Fitting an antibody to a Rheinheimera cupredoxin-like protein

How does a binder grip a surface where carboxylates lie beside aromatic rings? Covering a charge costs it favourable contact with water, while covering a ring requires a close fit. This site on the EfeO-type cupredoxin-like domain-containing protein from Rheinheimera poses both problems.

The target: MSLALPVLAEPALFELQIKDHLFHPSVLYVPAGEKIKLQVLNQDPSPEEFESFSLNREKVILGNGKATLFIGPLQPGRYHFFGEYNPDSAQGVLIALPEAQWQQRRADNAN

The starting antibody Fv: VH: QVQLVQSGAEVKKPGASVKVSCKAFGYTFNKFSIHWVRQAPGQGLEWVGWITPSLGIANYAQKFQGRVTMTRDTSISTAYMELSRLRSDDTAVYYCARKEYGRRSLDIWGQGTMVTVSS VL: DIQMTQSPSSVSASVGDRVTIACRASESIDGGVNWYQQRPGKAPQLLIYAASNLQSGVPSRFSGSGSGTDFTLTINSLQPEDFATYYCQQAYGSRFTFGGGTKLEIK

All structures and binding outcomes here are computed, not measured. H: and L: mark the binder's heavy and light chains, and target residues have no prefix. Numbering runs sequentially along each chain. Each swap is made on the best design so far, called the parent.

Problem. True or false: L:Tyr92Phe boosts predicted affinity.

Solution. False; predicted affinity falls sharply. In CDR-L3, the tyrosine rests against Phe53 and His80. Phenylalanine keeps the ring and drops only the hydroxyl, yet the variant has no reliable placement on the target. The old contacts do not explain so large a loss.

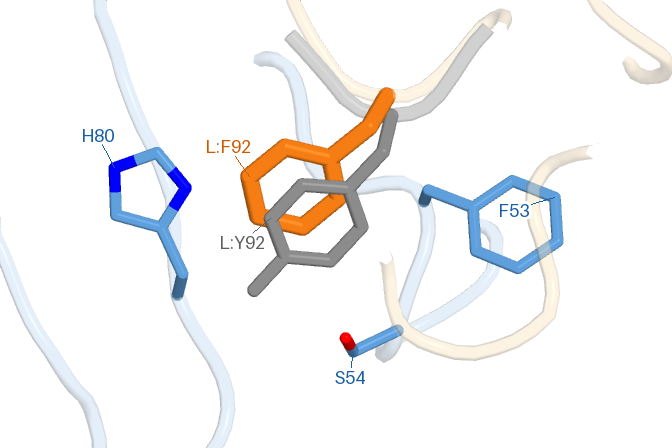
L:Tyr92Phe overlaid on the parent's pose, with the old side chain gray, the new one orange, and target Phe53, Ser54 and His80 blue. Only one of the repeated predictions is pictured each time, with dashes for its possible hydrogen bonds; some don't hold up in repeat predictions, and the text doesn't count them.

Problem. Evaluate H:Thr52Asp against the parent.

Solution. It probably underperforms by a wide margin. This CDR-H2 threonine only grazes Tyr85, but with aspartate the binding mode becomes uncertain. Adding negative charge opposite an acidic surface may be the cause.

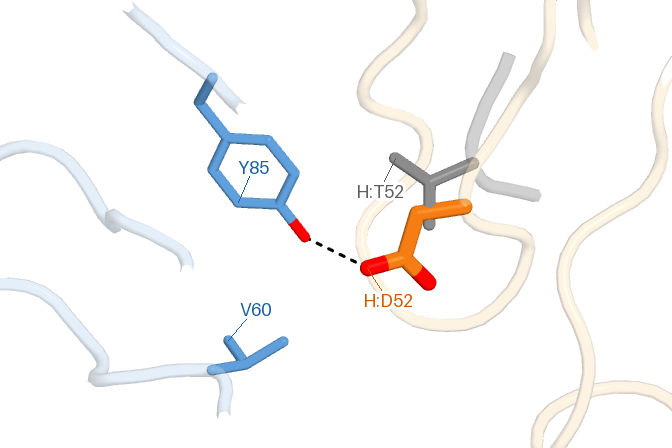
H:Thr52Asp with target Val60 and Tyr85.

Problem. What is the verdict on H:Ser33Tyr?

Solution. Favourable: predicted binding improves, and this becomes the parent. The CDR-H1 serine has no lasting contact, whereas tyrosine hydrogen-bonds to Glu49 and lies against Glu84. Its longer reach plausibly brings a donor to an acid that serine cannot engage.

Elsewhere, L:Tyr92 gains a hydrogen bond to His80, and L:Ser94 trades packing against Phe82 for hydrogen bonds to the backbone and side chain of Glu84. The H:Lys99 salt bridge to Glu58 and the L:Asp30 hydrogen bond to Ser54 disappear.

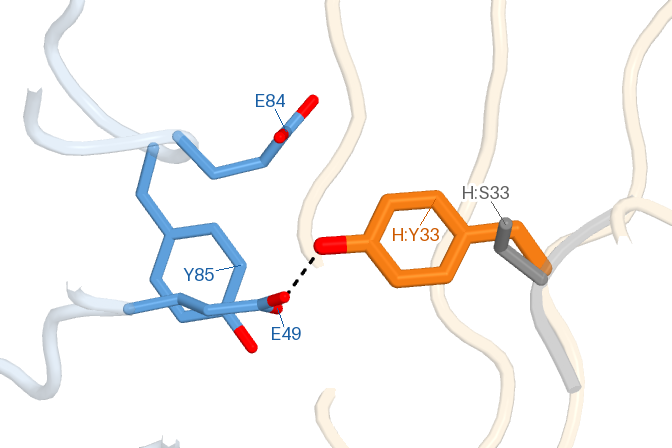
H:Ser33Tyr with target Glu49, Glu84 and Tyr85.

Problem. Is H:Arg104Ile a help, a hindrance, or neither?

Solution. A major hindrance to predicted binding. This CDR-H3 arginine lies along Glu51 and forms salt bridges with Glu51 and Glu84. Isoleucine is short, branched and uncharged, so it can make neither bridge, which may be why no convincing complex emerges.

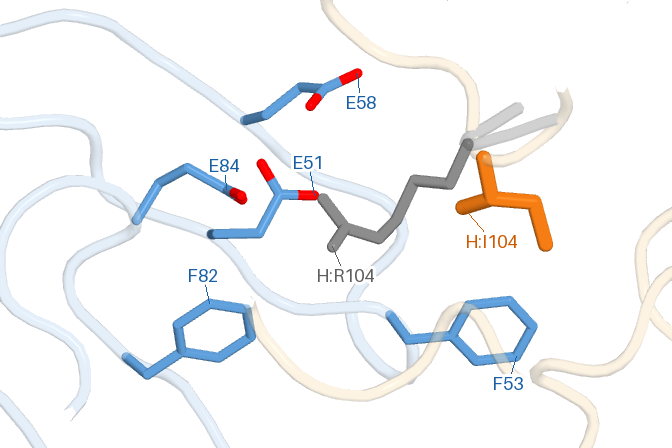
H:Arg104Ile overlaid on the parent's pose, with target Glu51, Phe53, Glu58, Phe82 and Glu84.

Problem. How would binding shift with L:Tyr92Leu?

Solution. It is predicted to weaken greatly. In this parent, tyrosine touches Phe53 and His80 and hydrogen-bonds to the histidine. Leucine offers neither a flat ring nor a polar tip, and the binder's position becomes doubtful. Hydrophobicity alone seems insufficient in this setting.

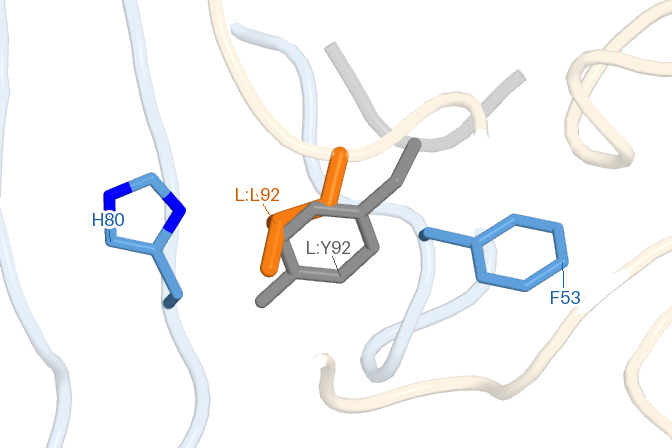
L:Tyr92Leu with target Phe53 and His80.

Problem. Does H:Arg103Tyr make the binder stick better?

Solution. No, modelled binding gets worse. The CDR-H3 arginine has no steady partner, while tyrosine meets Asn56. H:Trp50 gains a hydrogen bond to Glu84, H:Lys99 regains Glu58, and L:Ser94 regains Phe82. However, L:Asp30 leaves Phe53, and the hydrogen bonds from L:Tyr92 to His80 and from L:Ser94 to the Glu84 backbone break.

Those losses may outweigh the gains, or arginine may attract the acidic site from a distance. Either way, a new contact does not guarantee a better design.

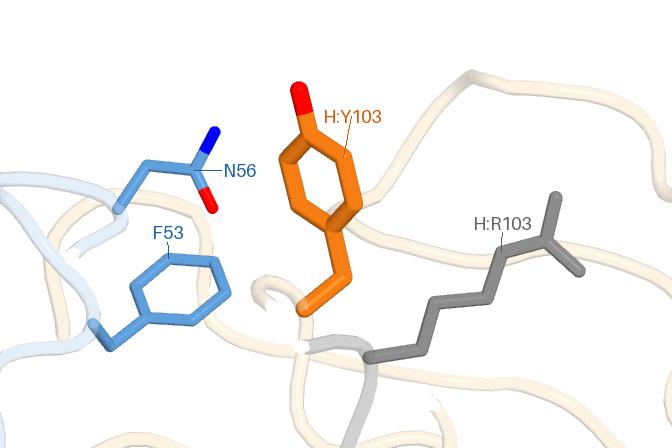
H:Arg103Tyr with target Phe53 and Asn56.

Problem. True or false: H:Arg104Met raises predicted affinity.

Solution. False; computed affinity drops steeply. Methionine is closer than isoleucine to arginine's length and flexibility, but it too yields no dependable binding mode. That points to the lost salt bridges with Glu51 and Glu84, more than to branching.

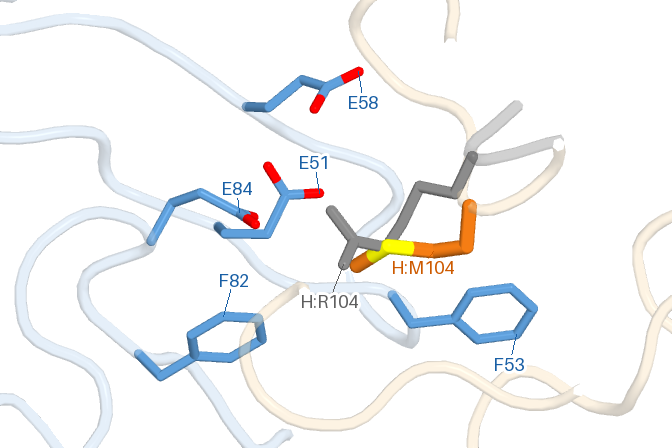
H:Arg104Met overlaid on the parent's pose, with target Glu51, Phe53, Glu58, Phe82 and Glu84.

Problem. Evaluate how H:Trp50Val compares with the parent.

Solution. It is expected to perform far worse. The broad indole in CDR-H2 presses against Glu84 and Tyr85. With valine, the binder docks differently and this residue meets Phe53 instead. The large ring apparently helps set the binder's orientation.

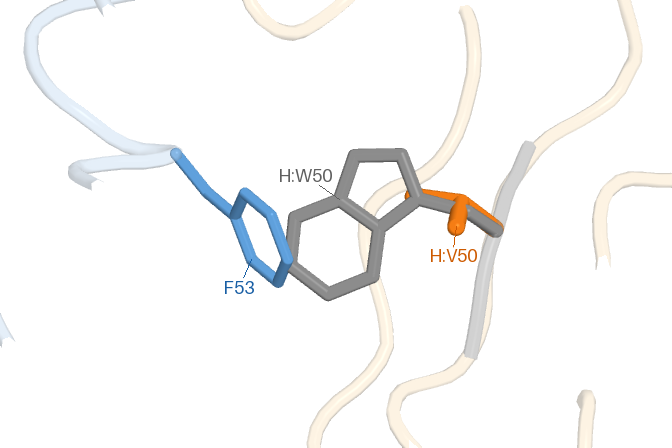
H:Trp50Val with target Phe53, the parent overlaid on the new pose.

Problem. What is the verdict on H:Tyr33Asp?

Solution. Unfavourable, with much weaker predicted binding. Where tyrosine bonds to Glu49 and covers Glu84, aspartate puts a negative charge near both, so repulsion is a likely cause. L:Ser94 also loses its hydrogen bonds to Glu84.

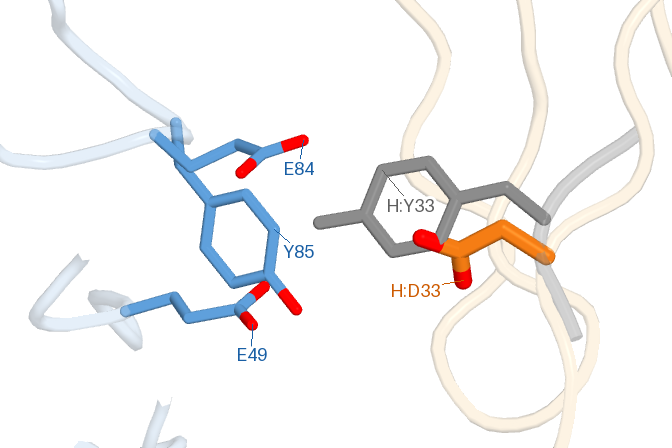
H:Tyr33Asp with target Glu49, Glu84 and Tyr85.

Problem. Is H:Gly102Leu a help, a hindrance, or neither?

Solution. A help to predicted binding, and it joins H:Ser33Tyr in the parent. The CDR-H3 glycine offers only a backbone hydrogen bond to Glu58. Leucine keeps that bond and settles against Arg57 and Glu58, while the H:Lys99 salt bridge to Glu58 returns. Charged side chains have hydrocarbon stems, which probably give leucine a useful surface to cover.

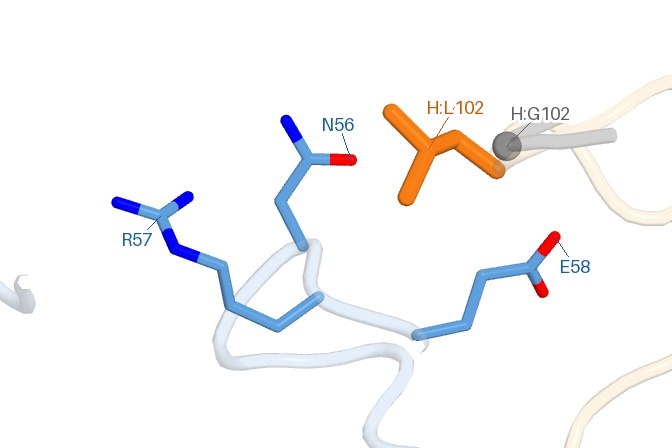
H:Gly102Leu with target Asn56, Arg57 and Glu58.

Problem. How would binding shift if this parent took on H:Arg104Met?

Solution. It is predicted to weaken. This time methionine finds a place against Glu51, Phe53 and Glu58, but arginine's salt bridges are gone. So are the hydrogen bonds from L:Tyr92 to His80 and from L:Ser94 to Glu84. In exchange, H:Trp50 hydrogen-bonds to Glu84, and H:Leu102 adds packing and a backbone hydrogen bond with Asn56. The leucine may cushion the loss, but packing does not appear to replace charge.

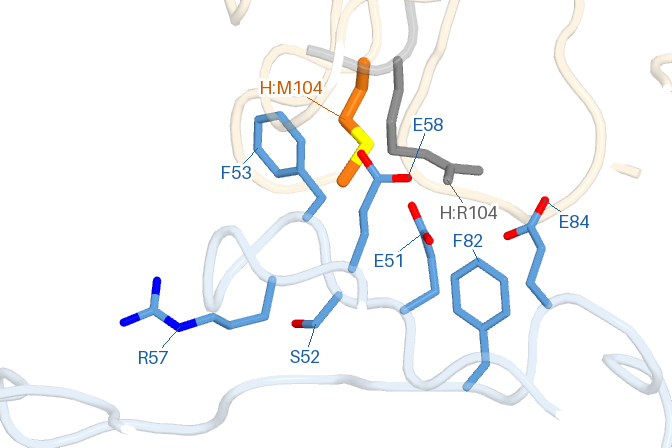
H:Arg104Met with target Glu51, Ser52, Phe53, Arg57, Glu58, Phe82 and Glu84.

Problem. Does H:Thr52Val make the binder hold on better?

Solution. No, predicted binding stays roughly level, and the parent keeps threonine. Valine replaces the hydroxyl with a methyl group, turning a glancing touch on Tyr85 into packing without evident benefit. Unlike aspartate, a neutral residue of similar shape seems acceptable here.

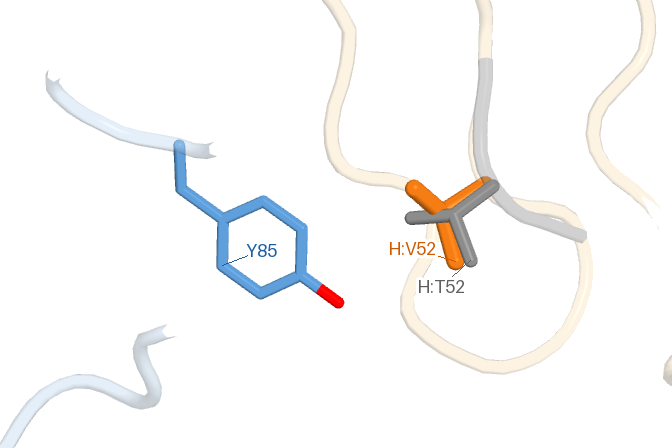
H:Thr52Val with target Tyr85.

Problem. True or false: L:Gly32Ala boosts predicted affinity.

Solution. True, predicted affinity rises, and the swap is carried forward. The CDR-L1 glycine scarcely reaches Phe53, whereas alanine sits against it. The added methyl probably fills a small gap beside the ring without burying a polar group.

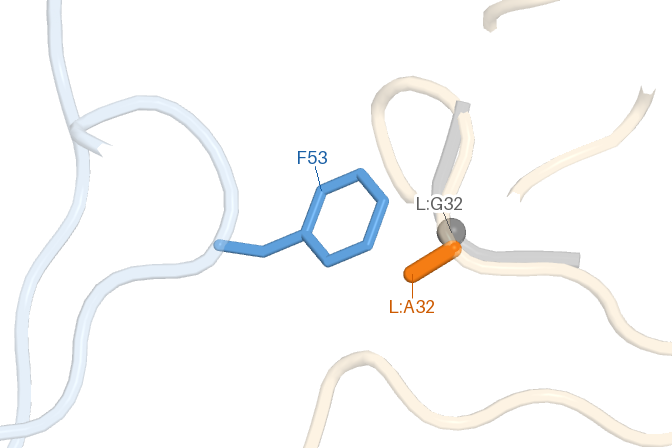
L:Gly32Ala with target Phe53.

Problem. Evaluate H:Arg104Thr against the parent.

Solution. It probably falls far short. Threonine gives up the salt bridges to Glu51 and Glu84 and merely brushes Phe53. H:Lys99 loses its salt bridge to Glu84, L:Ser94 its hydrogen bond to that side chain, and H:Tyr101 its hydrogen bond to the Glu58 backbone. A short polar residue seems no substitute for a long cationic one.

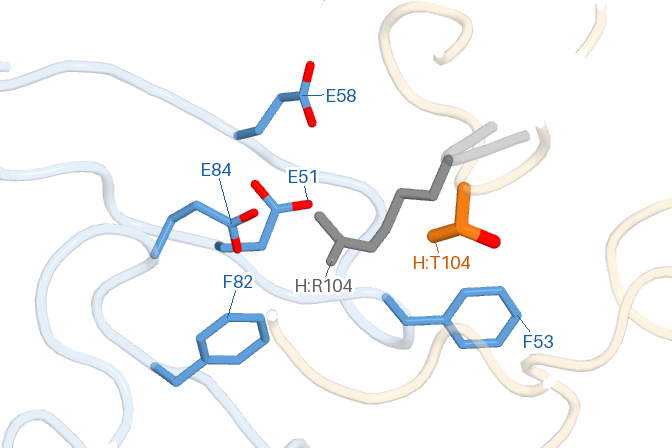
H:Arg104Thr with target Glu51, Phe53, Glu58, Phe82 and Glu84.

Problem. What is the verdict on H:Trp50Gly?

Solution. Unfavourable: modelled binding is far weaker. Glycine keeps none of the packing against Glu84 and Tyr85, the binder shifts, and both H:Lys99 and L:Ser94 lose their bonds to Glu84. As with valine, removing the indole appears to unseat the interface.

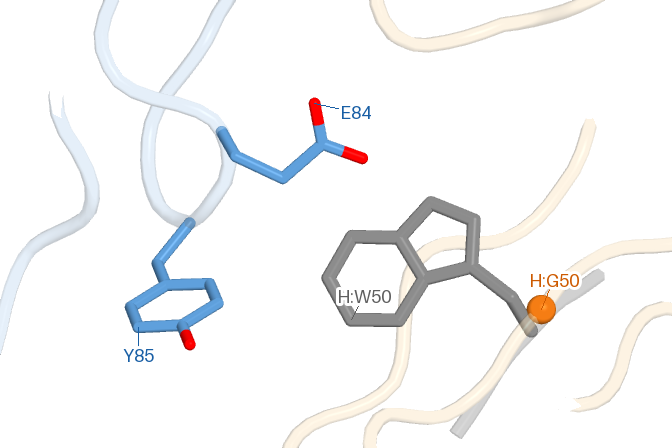
H:Trp50Gly with target Glu84 and Tyr85.

Problem. Is L:Tyr92Gln a help, a hindrance, or neither?

Solution. Neither, really: predicted binding is about the same, and the parent stays. Tyrosine now packs against and hydrogen-bonds to His80, but no longer leans on Phe53. Glutamine only skims His80 and Phe82, while H:Leu102 gains packing against Asn56, which may compensate.

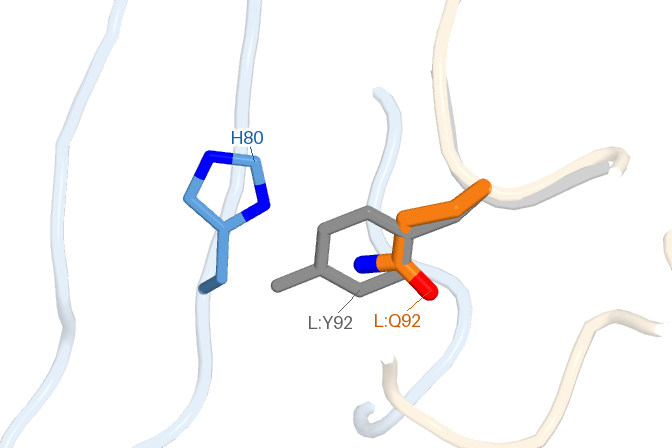
L:Tyr92Gln with target His80.

Problem. How would binding shift if this parent took on L:Tyr92Phe?

Solution. It is predicted to hold about level, so tyrosine remains. Phenylalanine keeps the packing against His80 and loses the hydrogen bond. The same swap is very costly in the starting design, so the swaps adopted since seem to reduce dependence on this position, though no trial isolates which is responsible.

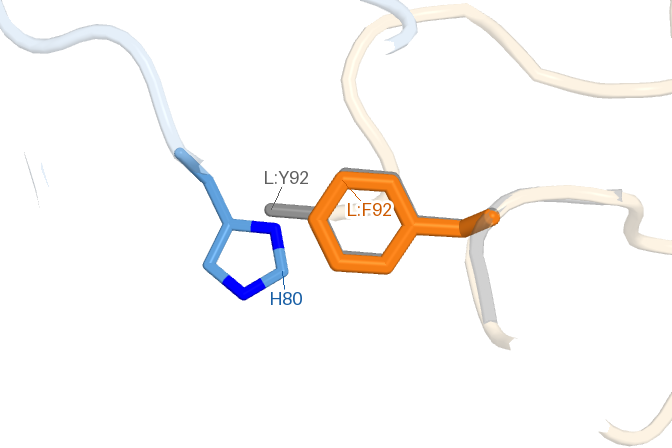
L:Tyr92Phe with target His80.

The best design combines H:Ser33Tyr/H:Gly102Leu/L:Gly32Ala and is predicted to bind far better than the start.

Its sequence: VH: QVQLVQSGAEVKKPGASVKVSCKAFGYTFNKFYIHWVRQAPGQGLEWVGWITPSLGIANYAQKFQGRVTMTRDTSISTAYMELSRLRSDDTAVYYCARKEYLRRSLDIWGQGTMVTVSS VL: DIQMTQSPSSVSASVGDRVTIACRASESIDGAVNWYQQRPGKAPQLLIYAASNLQSGVPSRFSGSGSGTDFTLTINSLQPEDFATYYCQQAYGSRFTFGGGTKLEIK

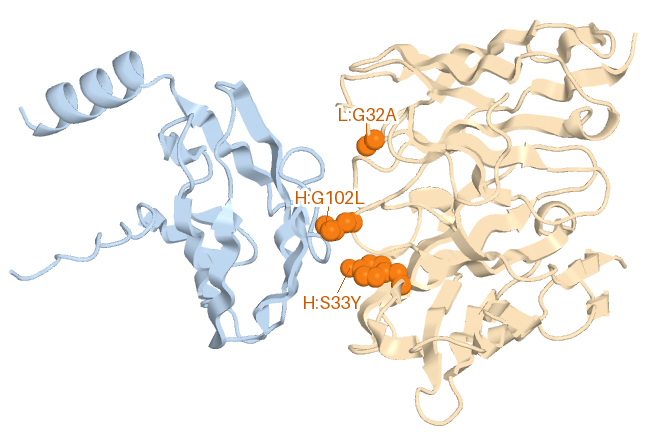
The final complex, with the target pale blue, the binder pale orange, and the side chains of H:Ser33Tyr/H:Gly102Leu/L:Gly32Ala as orange spheres.

What does this target want? The predictions favour a long positive side chain, H:Arg104, at Glu51 and Glu84, and a broad aromatic one, H:Trp50, against Glu84 and Tyr85. Around them, they favour a ring with a donor at H:Tyr33 to reach Glu49, a hydrophobic H:Leu102 along Arg57 and Glu58, and the small methyl of L:Ala32 beside Phe53.

Other modelled contacts go untested by swaps. H:Leu55 and H:Ile57 cover Tyr85, L:Ala50 meets Phe53, H:Tyr101 holds Glu58, H:Lys99 and L:Ser94 engage Glu84, and L:Arg95 pairs with Asp88.

The predictions argue against aspartate at H:33 or H:52, a small residue at H:50, and the neutral replacements tried at H:103 and H:104. Tyrosine is the safest choice at L:92, where phenylalanine and glutamine are tolerated in the best design but that tolerance cannot be assumed in another parent.